The target is an HPt (histidine phosphotransfer) domain-containing protein from Actinomycetes, and the sequence used here may cover only one domain of it. The binder is a 112-residue nanobody, numbered sequentially along its chain rather than by an antibody scheme.

Target sequence: MTEQPVHDAVAALWERFRPLVSSRIETLERFAEGDPRLGAGEAARAAHNLAGALGSYGRHDGSRTARRIEQALRADTPLPEAWLRNEVARLRAEVQ

Starting nanobody: EVQLVESGGGLVQAGGSLRLSCVASGITISDRTMAWYRQPPGNERDWVATISPRRTFIADSVKGRFTVSRDNAKNTLYLQMNSLEPEDTATYYCWDRDNQIWGQGTLVTVSS

Computed backbone of the complex, before any changes:
Amino acid sequence: MTEQPVHDAVAALWERFRPLVSSRIETLERFAEGDPRLGAGEAARAAHNLAGALGSYGRHDGSRTARRIEQALRADTPLPEAWLRNEVARLRAEVQ
Amino acid sequence: EVQLVESGGGLVQAGGSLRLSCVASGITISDRTMAWYRQPPGNERDWVATISPRRTFIADSVKGRFTVSRDNAKNTLYLQMNSLEPEDTATYYCWDRDNQIWGQGTLVTVSS
């Protein structure tokens, strides 16, 4: 297969944008841990952006976890906070 | 059943210090998000501080003067209040985020 240049480019993009991904995960961590200055809409937007970006960088487990978080944050029902903390921890682990 | 009991309030002169305690039963506080709120006389409850397993957050109005902490062995949440001002006069409540349970409150009065 002659896709090594494509894989190298994706890996290079991942390393370049890893700090932004980490910053967005930190937004979710702060929200999950009770920072009252962050709203659910801001957290949902961070999760949305993470789901798309992680999918593009080949981090499919992380992309799926971010999608679950986004869907939960946008739902019209109360969000179990222990569940959210655990999902954000999973997301952090899946992107490392 | 989850219960939260605040203590340590009282009358204190401006510039003084107090340490509030919130003893929890029915939960183990070490892995929870807990907070302090205060209700000045005739006003709404205002957020003061939050502690979670890995983070603390402090309201800007008290940042540098108040510190939140916990002692897991005593299952107790603390609020250390330094450089108290008359505007800090309020009933202080602890709160468990997951169960949305409040304590009964402890009154802090800061005189000039």

The site has two parts. In one, target residues R30 to E33 end a helix and lead into the G34–P36 loop. In the other, the T77–L79 loop leads into a helix bearing E81, A82 and R85. Every structure and every statement about binding below comes from computation, not experiment. Each variant is built on and compared with the reference, meaning the best design so far.

The first variant is T33→V in CDR1, where the threonine only grazes target A32, E33, G34 and R85. When this mutation is put into the binder, predicted affinity holds about level, and the reference is unchanged. The valine rests against target G34 and E81, but this exchange between similarly shaped side chains apparently adds little.

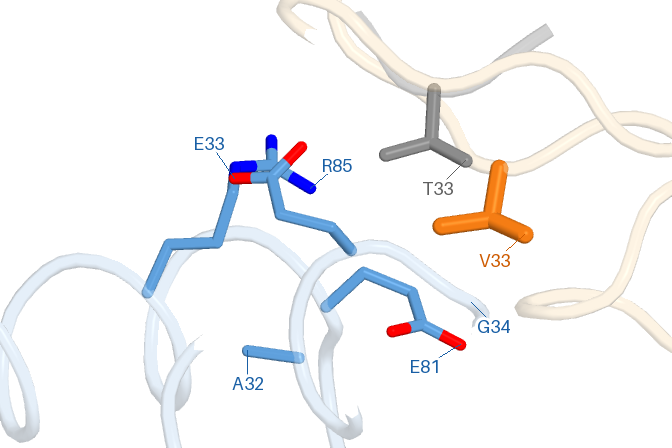
Binder T33→V beside target A32, E33, G34, E81 and R85, with the old side chain gray, the new one orange and target residues blue. The close-ups each come from a single predicted structure, whose polar contacts are dashed; a bond that most other predictions lack is treated as absent in the text.

D98→A replaces a CDR3 aspartate that lies against target E81, placing two negative charges close together. Per the model, binding moves upward, and this variant becomes the reference. The alanine keeps the contact with E81. Binder R54 comes to rest on target E33, while binder R97 loses its hydrogen bond to the target A32 backbone. Relief of charge repulsion is the likely benefit.

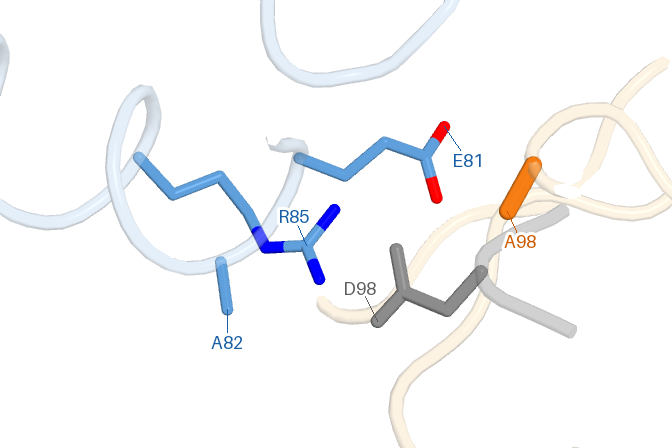
Binder D98→A with target E81, A82 and R85.

R97→Y changes the neighbouring CDR3 arginine, which hydrogen-bonds to the backbone of target F31, touches G34 and forms a salt bridge with E81. The prediction makes it a heavy loser for binding, and no reliable complex emerges. The arginine links both parts of the site, and a neutral aromatic ring probably cannot do the same.

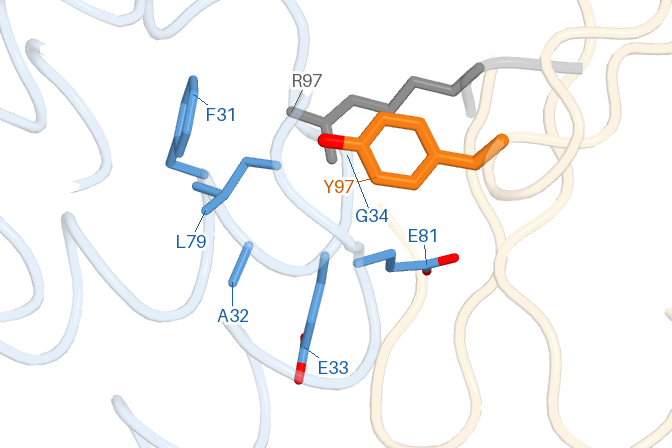
Binder R97→Y with target F31, A32, E33, G34, L79 and E81.

F57→Y adds a hydroxyl to a CDR2 ring that lies across target E33, G34, D35 and P36. It greatly strengthens predicted binding and is carried forward. The tyrosine still covers G34 to P36 and now hydrogen-bonds to the E33 backbone. Binder R32 and A98 gain contact with target E81 and L79, respectively, while binder S52 and R54 give up some interactions with target E33. Tyrosine plausibly suits this loop because it offers both a flat face and a partner for exposed backbone.

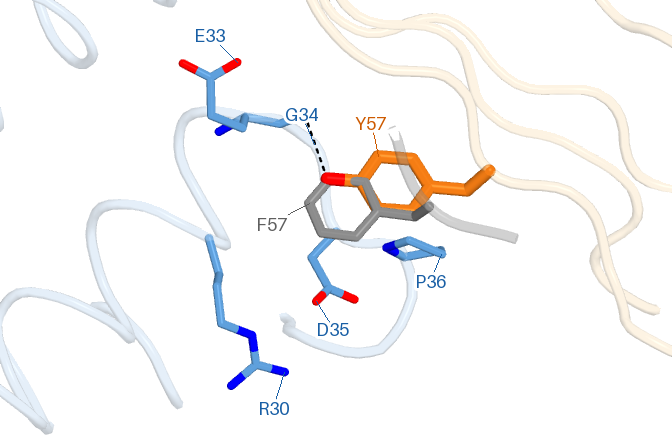
Binder F57→Y with target R30 and E33 to P36.

R32→W + P53→Y enlarges a CDR1 residue that touches target E81 and a CDR2 residue that touches target R85. With both in the binder, predicted affinity falls, and the pair is dropped. Y53 maintains contact with R85, but W32 scarcely reaches E81. Binder R55 gains a salt bridge with target E33, and the backbone of binder D31 loses its hydrogen bond to R85. The added bulk may disturb the fit along this helix, although neither mutation is isolated.

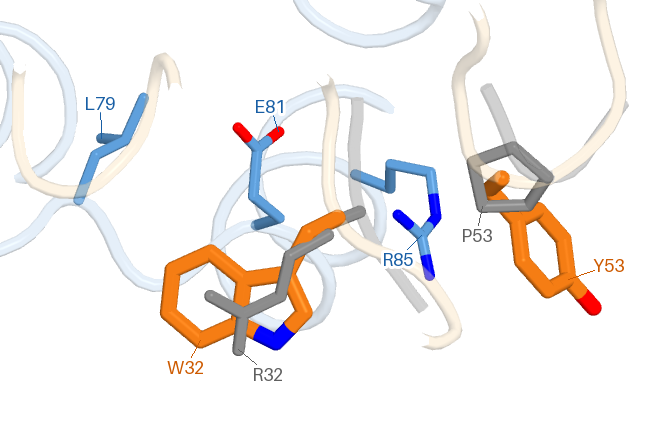
Binder R32→W + P53→Y with target L79, E81 and R85.

T50→Y + S52→G alters two CDR2 residues: the threonine brushes target G34 and P36, and the serine hydrogen-bonds to the target E33 backbone. Modelled binding moves downward from the reference, which is retained. Y50 reaches P36 and binder P53 meets E33, but glycine cannot supply the serine's bond. Binder Y57 also loses its bond to E33, and binder R32 leaves target E81. The lost hydrogen bonds may outweigh the new packing, with either mutation potentially responsible.

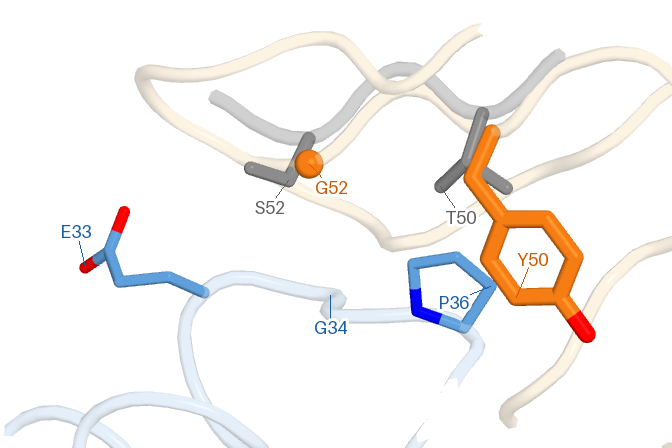
Binder T50→Y + S52→G with target E33, G34 and P36.

P53→G + Y57→V replaces the proline against target R85 and the tyrosine that bonds to target E33 and covers G34 to P36. The model rates this pair far below the reference and cannot place the binder with confidence. Valine lacks the ring and hydroxyl, and glycine may loosen CDR2, but their effects cannot be separated.

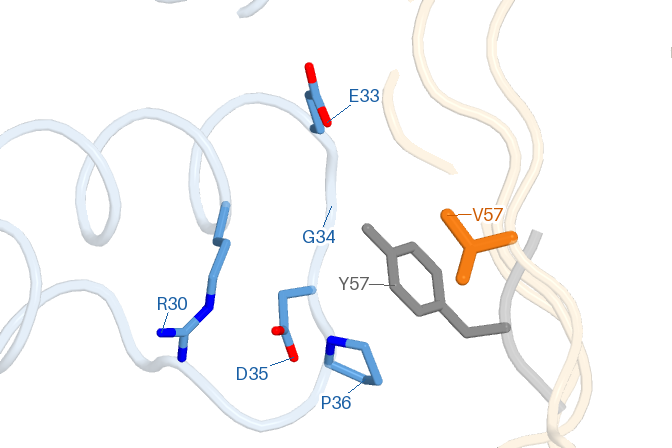
Binder Y57→V with target R30 and E33 to P36.

R97→I substitutes a branched hydrocarbon for the arginine, which in the current reference rests on target F31, bonds to its backbone and pairs with E81. The mutation sharply weakens predicted binding, leaving no dependable pose. Isoleucine has neither charge nor side-chain hydrogen-bond donors, so hydrophobic contact alone appears insufficient here.

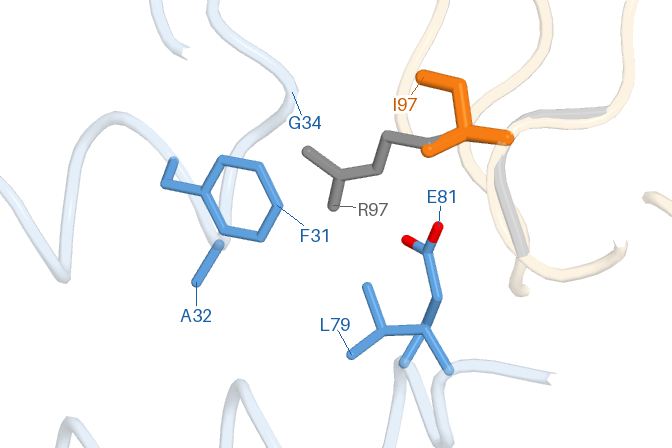
Binder R97→I, superimposed on the reference pose, with target F31, A32, G34, L79 and E81.

R55→Y + Y57→R swaps two CDR2 side chains, an arginine that just reaches target E33 and the tyrosine spanning target E33 to P36. When the swap is made, predicted affinity falls steeply. Y55 hydrogen-bonds to the E33 and G34 backbone. R57 touches P36 and forms a salt bridge with target D35, but also approaches the like charge of target R37. Binder D31, R32 and R54 lose interactions with target R85, E81 and E33, respectively. The new polar contacts do not seem to repay these losses, whichever mutation causes them.

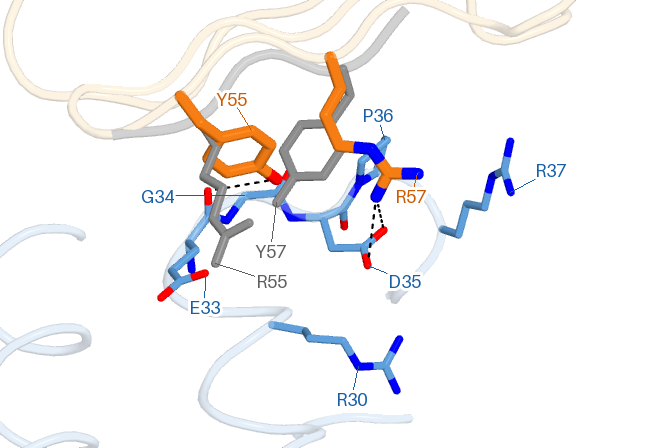
Binder R55→Y + Y57→R with target R30 and E33 to R37.

A98→R puts a long, positive side chain in place of the alanine, which sits against target L79 and shares a backbone-to-backbone hydrogen bond with it. Per the model, binding moves far downward. The backbone bond survives, but the arginine lies on target P78 and forms no salt bridge with E81. Binder R55 and R97 gain contact with target E33 and L79, while binder D31 loses its bond to target R85 and binder R32 leaves E81. Taken with the aspartate result, this suggests that position 98 suits a small, neutral residue.

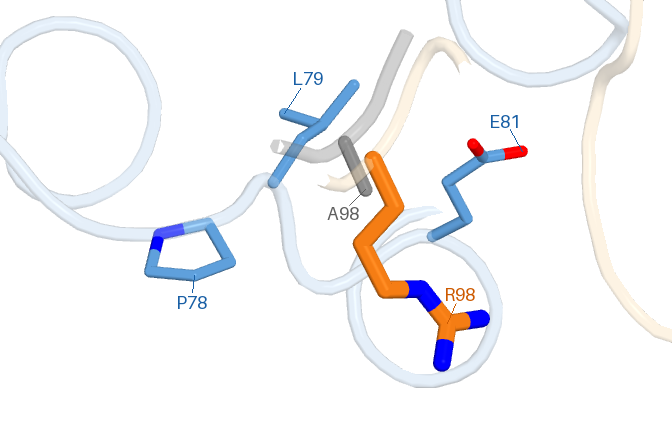
Binder A98→R with target P78, L79 and E81.

S52→D + R97→W replaces the serine bonded to the target E33 backbone and the arginine linking target F31 and E81. The pair is predicted to be a major loser for binding, and no credible pose is found. Aspartate would bring a negative charge near E33, and tryptophan cannot form the salt bridge with E81. Either could account for the result.

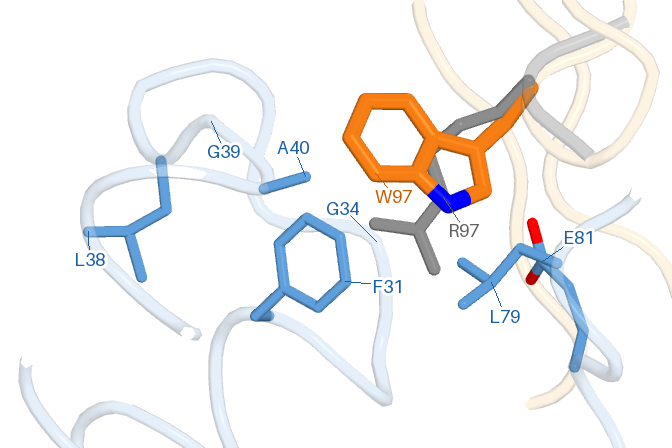
Binder R97→W, superimposed on the reference pose, with target F31, G34, L38 to A40, L79 and E81.

R54→L changes a CDR2 arginine that forms a salt bridge with target E33. It leaves predicted binding essentially unchanged, and the reference stands. The leucine and binder R55 both rest on E33, while binder Y57 loses its bond to that residue's backbone. The salt bridge thus appears dispensable, perhaps because packing compensates. The result also cautions against crediting tyrosine's advantage at position 57 to its hydrogen bond alone.

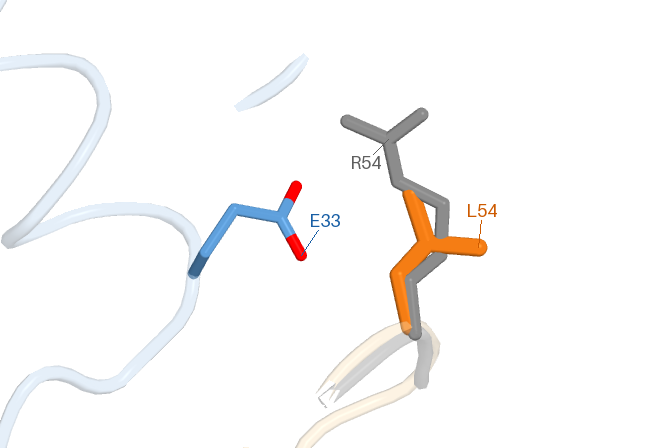
Binder R54→L with target E33.

T50→S + R97→P trims the threonine that skims target G34 and P36 and replaces the arginine engaging target F31 and E81. With these mutations, expected affinity drops sharply, and the binder has no well-defined placement. Proline removes the arginine's polar interactions and may distort CDR3. Earlier single mutations make position 97 the likelier cause, although T50→S is not tested alone.

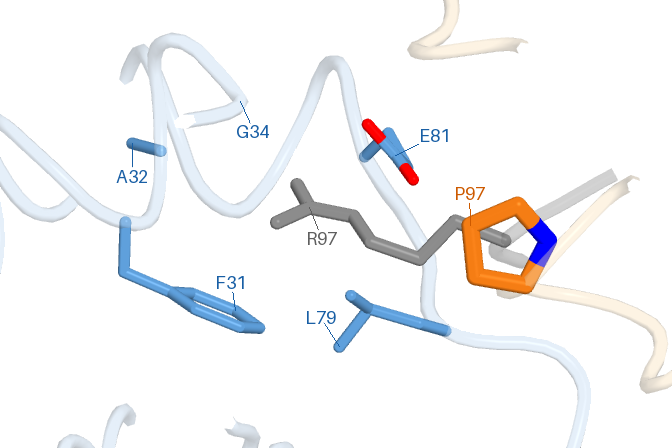
Binder R97→P, superimposed on the reference pose, with target F31, A32, G34, L79 and E81.

Y57→N puts a short amide in place of the ring that covers target G34 to P36 and bonds to the E33 backbone. Computed binding moves well below the reference. The asparagine touches only P36, and a new contact between binder R55 and target E33 does not compensate. Polarity alone seems inadequate at this position without the reach and surface of the ring.

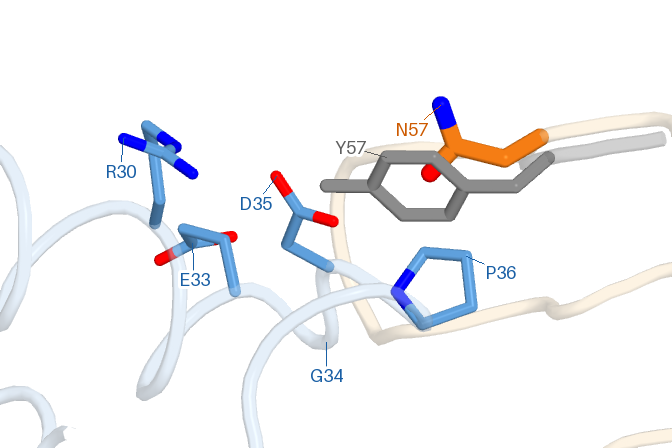
Binder Y57→N with target R30 and E33 to P36.

R97→K keeps the positive charge of the residue that bonds to the target F31 backbone and pairs with E81. The model marks it as a substantial loser for binding. The lysine makes neither interaction and only grazes target G34. Binder S52 and R54 gain hydrogen bonds to target E33, but binder Y57 and A98 lose theirs to target E33 and L79, and binder R32 leaves E81. Charge is evidently not enough: arginine's broad guanidinium group, able to donate hydrogen bonds in several directions, probably lets it hold F31 and E81 together.

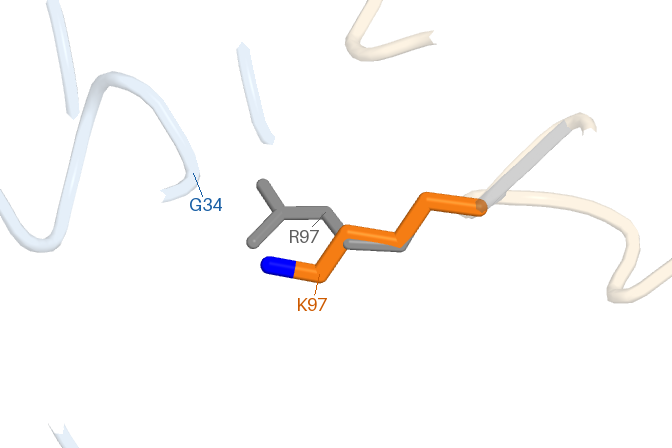
Binder R97→K with target G34, the earlier binder superimposed on the variant's pose.

R32→E + R97→F replaces the arginine resting on target E81 and the arginine bridging E81 and target F31. The combination severely weakens predicted binding and yields no trustworthy complex. It removes positive charge near E81 and adds a negative one. Since every single mutation tried at position 97 is already very costly, the glutamate's share is unknown.

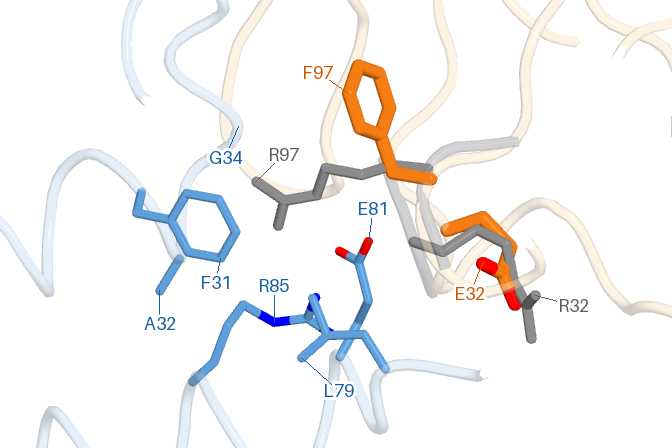
Binder R32→E + R97→F, superimposed on the reference pose, with target F31, A32, G34, L79, E81 and R85.

R32→L + T33→V changes adjacent CDR1 residues. The arginine touches target E81, and the threonine, in this reference, contacts target G34 and hydrogen-bonds to E81. When both are introduced, predicted affinity rises, and the variant becomes the reference. L32 lies against E81, and V33 against G34 and E81. Binder D31 gains contact with target A82 and a salt bridge with R85, and binder S52 settles on target E33. Moderate-sized nonpolar side chains may seat CDR1 better along the helix. T33→V was neutral alone, but in a different background, so the gain belongs to the pair.

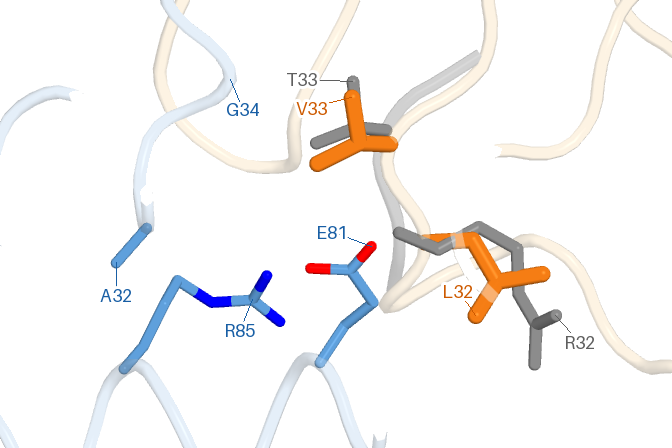
Binder R32→L + T33→V with target A32, G34, E81 and R85.

Q100→H alters a CDR3 glutamine that touches target T77. Per the model, binding moves neither appreciably up nor down, and the glutamine is kept. The histidine makes no consistent target contact, while binder N99 picks up target P78. The T77 contact therefore seems minor or easily replaced.

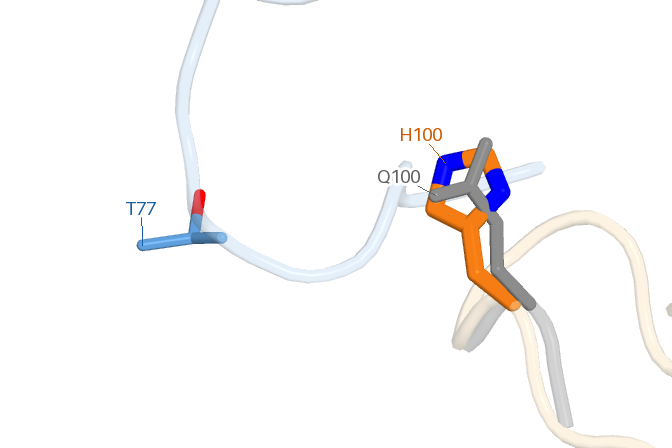
Binder Q100→H with target T77.

S52→Y enlarges the serine that rests on target E33 and hydrogen-bonds to its backbone. The prediction makes this a large loss for binding. The tyrosine contacts E33 and target R85 and hydrogen-bonds to the latter, giving up the backbone bond. The salt bridge with E33 passes from binder R54 to R55. Binder N99 gains target P78, but binder A98 and Q100 lose their packing on target L79 and T77. The larger side chain may shift the binder enough to disturb CDR3.

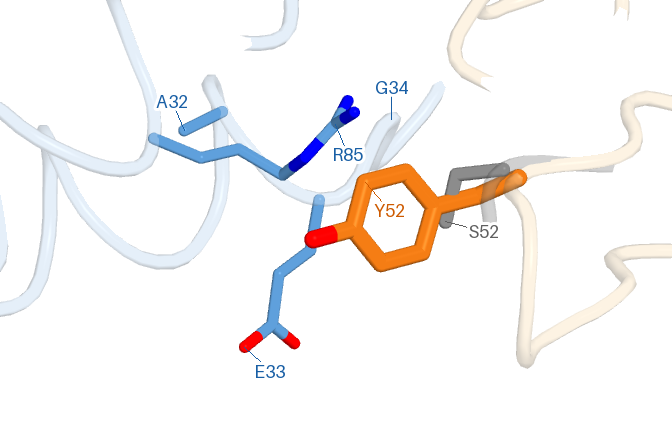
Binder S52→Y with target A32, E33, G34 and R85.

The best design overall carries R32→L + T33→V + F57→Y + D98→A. Its predicted binding is far better than that of the starting nanobody, and its interface is modelled with confidence.

Final nanobody: EVQLVESGGGLVQAGGSLRLSCVASGITISDLVMAWYRQPPGNERDWVATISPRRTYIADSVKGRFTVSRDNAKNTLYLQMNSLEPEDTATYYCWDRANQIWGQGTLVTVSS

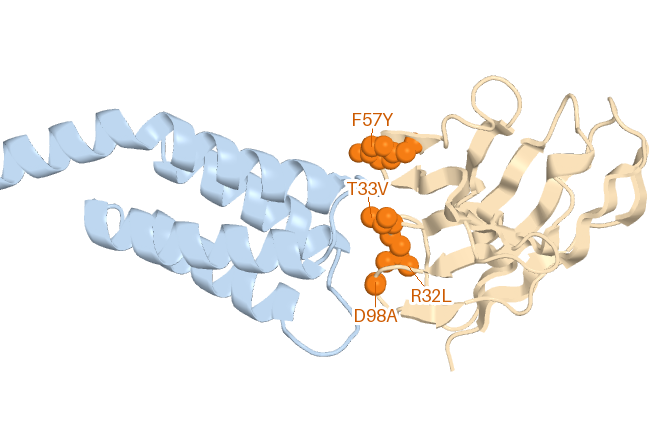
The whole final complex, with the target pale blue, the binder pale orange and side chains that differ from the start shown as orange spheres.

For this target, the predictions favor an interface built on binder positions 97 and 57. Position 97 calls for arginine, linking the target F31 backbone to E81; lysine, isoleucine and tyrosine each fall far short. Position 57 does best with tyrosine, covering target G34 to P36 and reaching the E33 backbone, while binder framework residue W47 also contacts P36.

Around these, the predictions favor modest side chains: alanine at binder position 98 against target L79, and serine at 52 against the target E33 backbone. Leucine and valine together suit binder positions 32 and 33 beside target E81, with binder D31 paired to target R85. Binder positions 54 and 100 tolerate the substitutions tried. The changes to avoid are replacing R97, removing the ring at 57, placing aspartate or arginine at 98 and putting a bulky residue at 52. Although the site is rich in acidic residues, extra positive charge does not by itself improve predicted binding.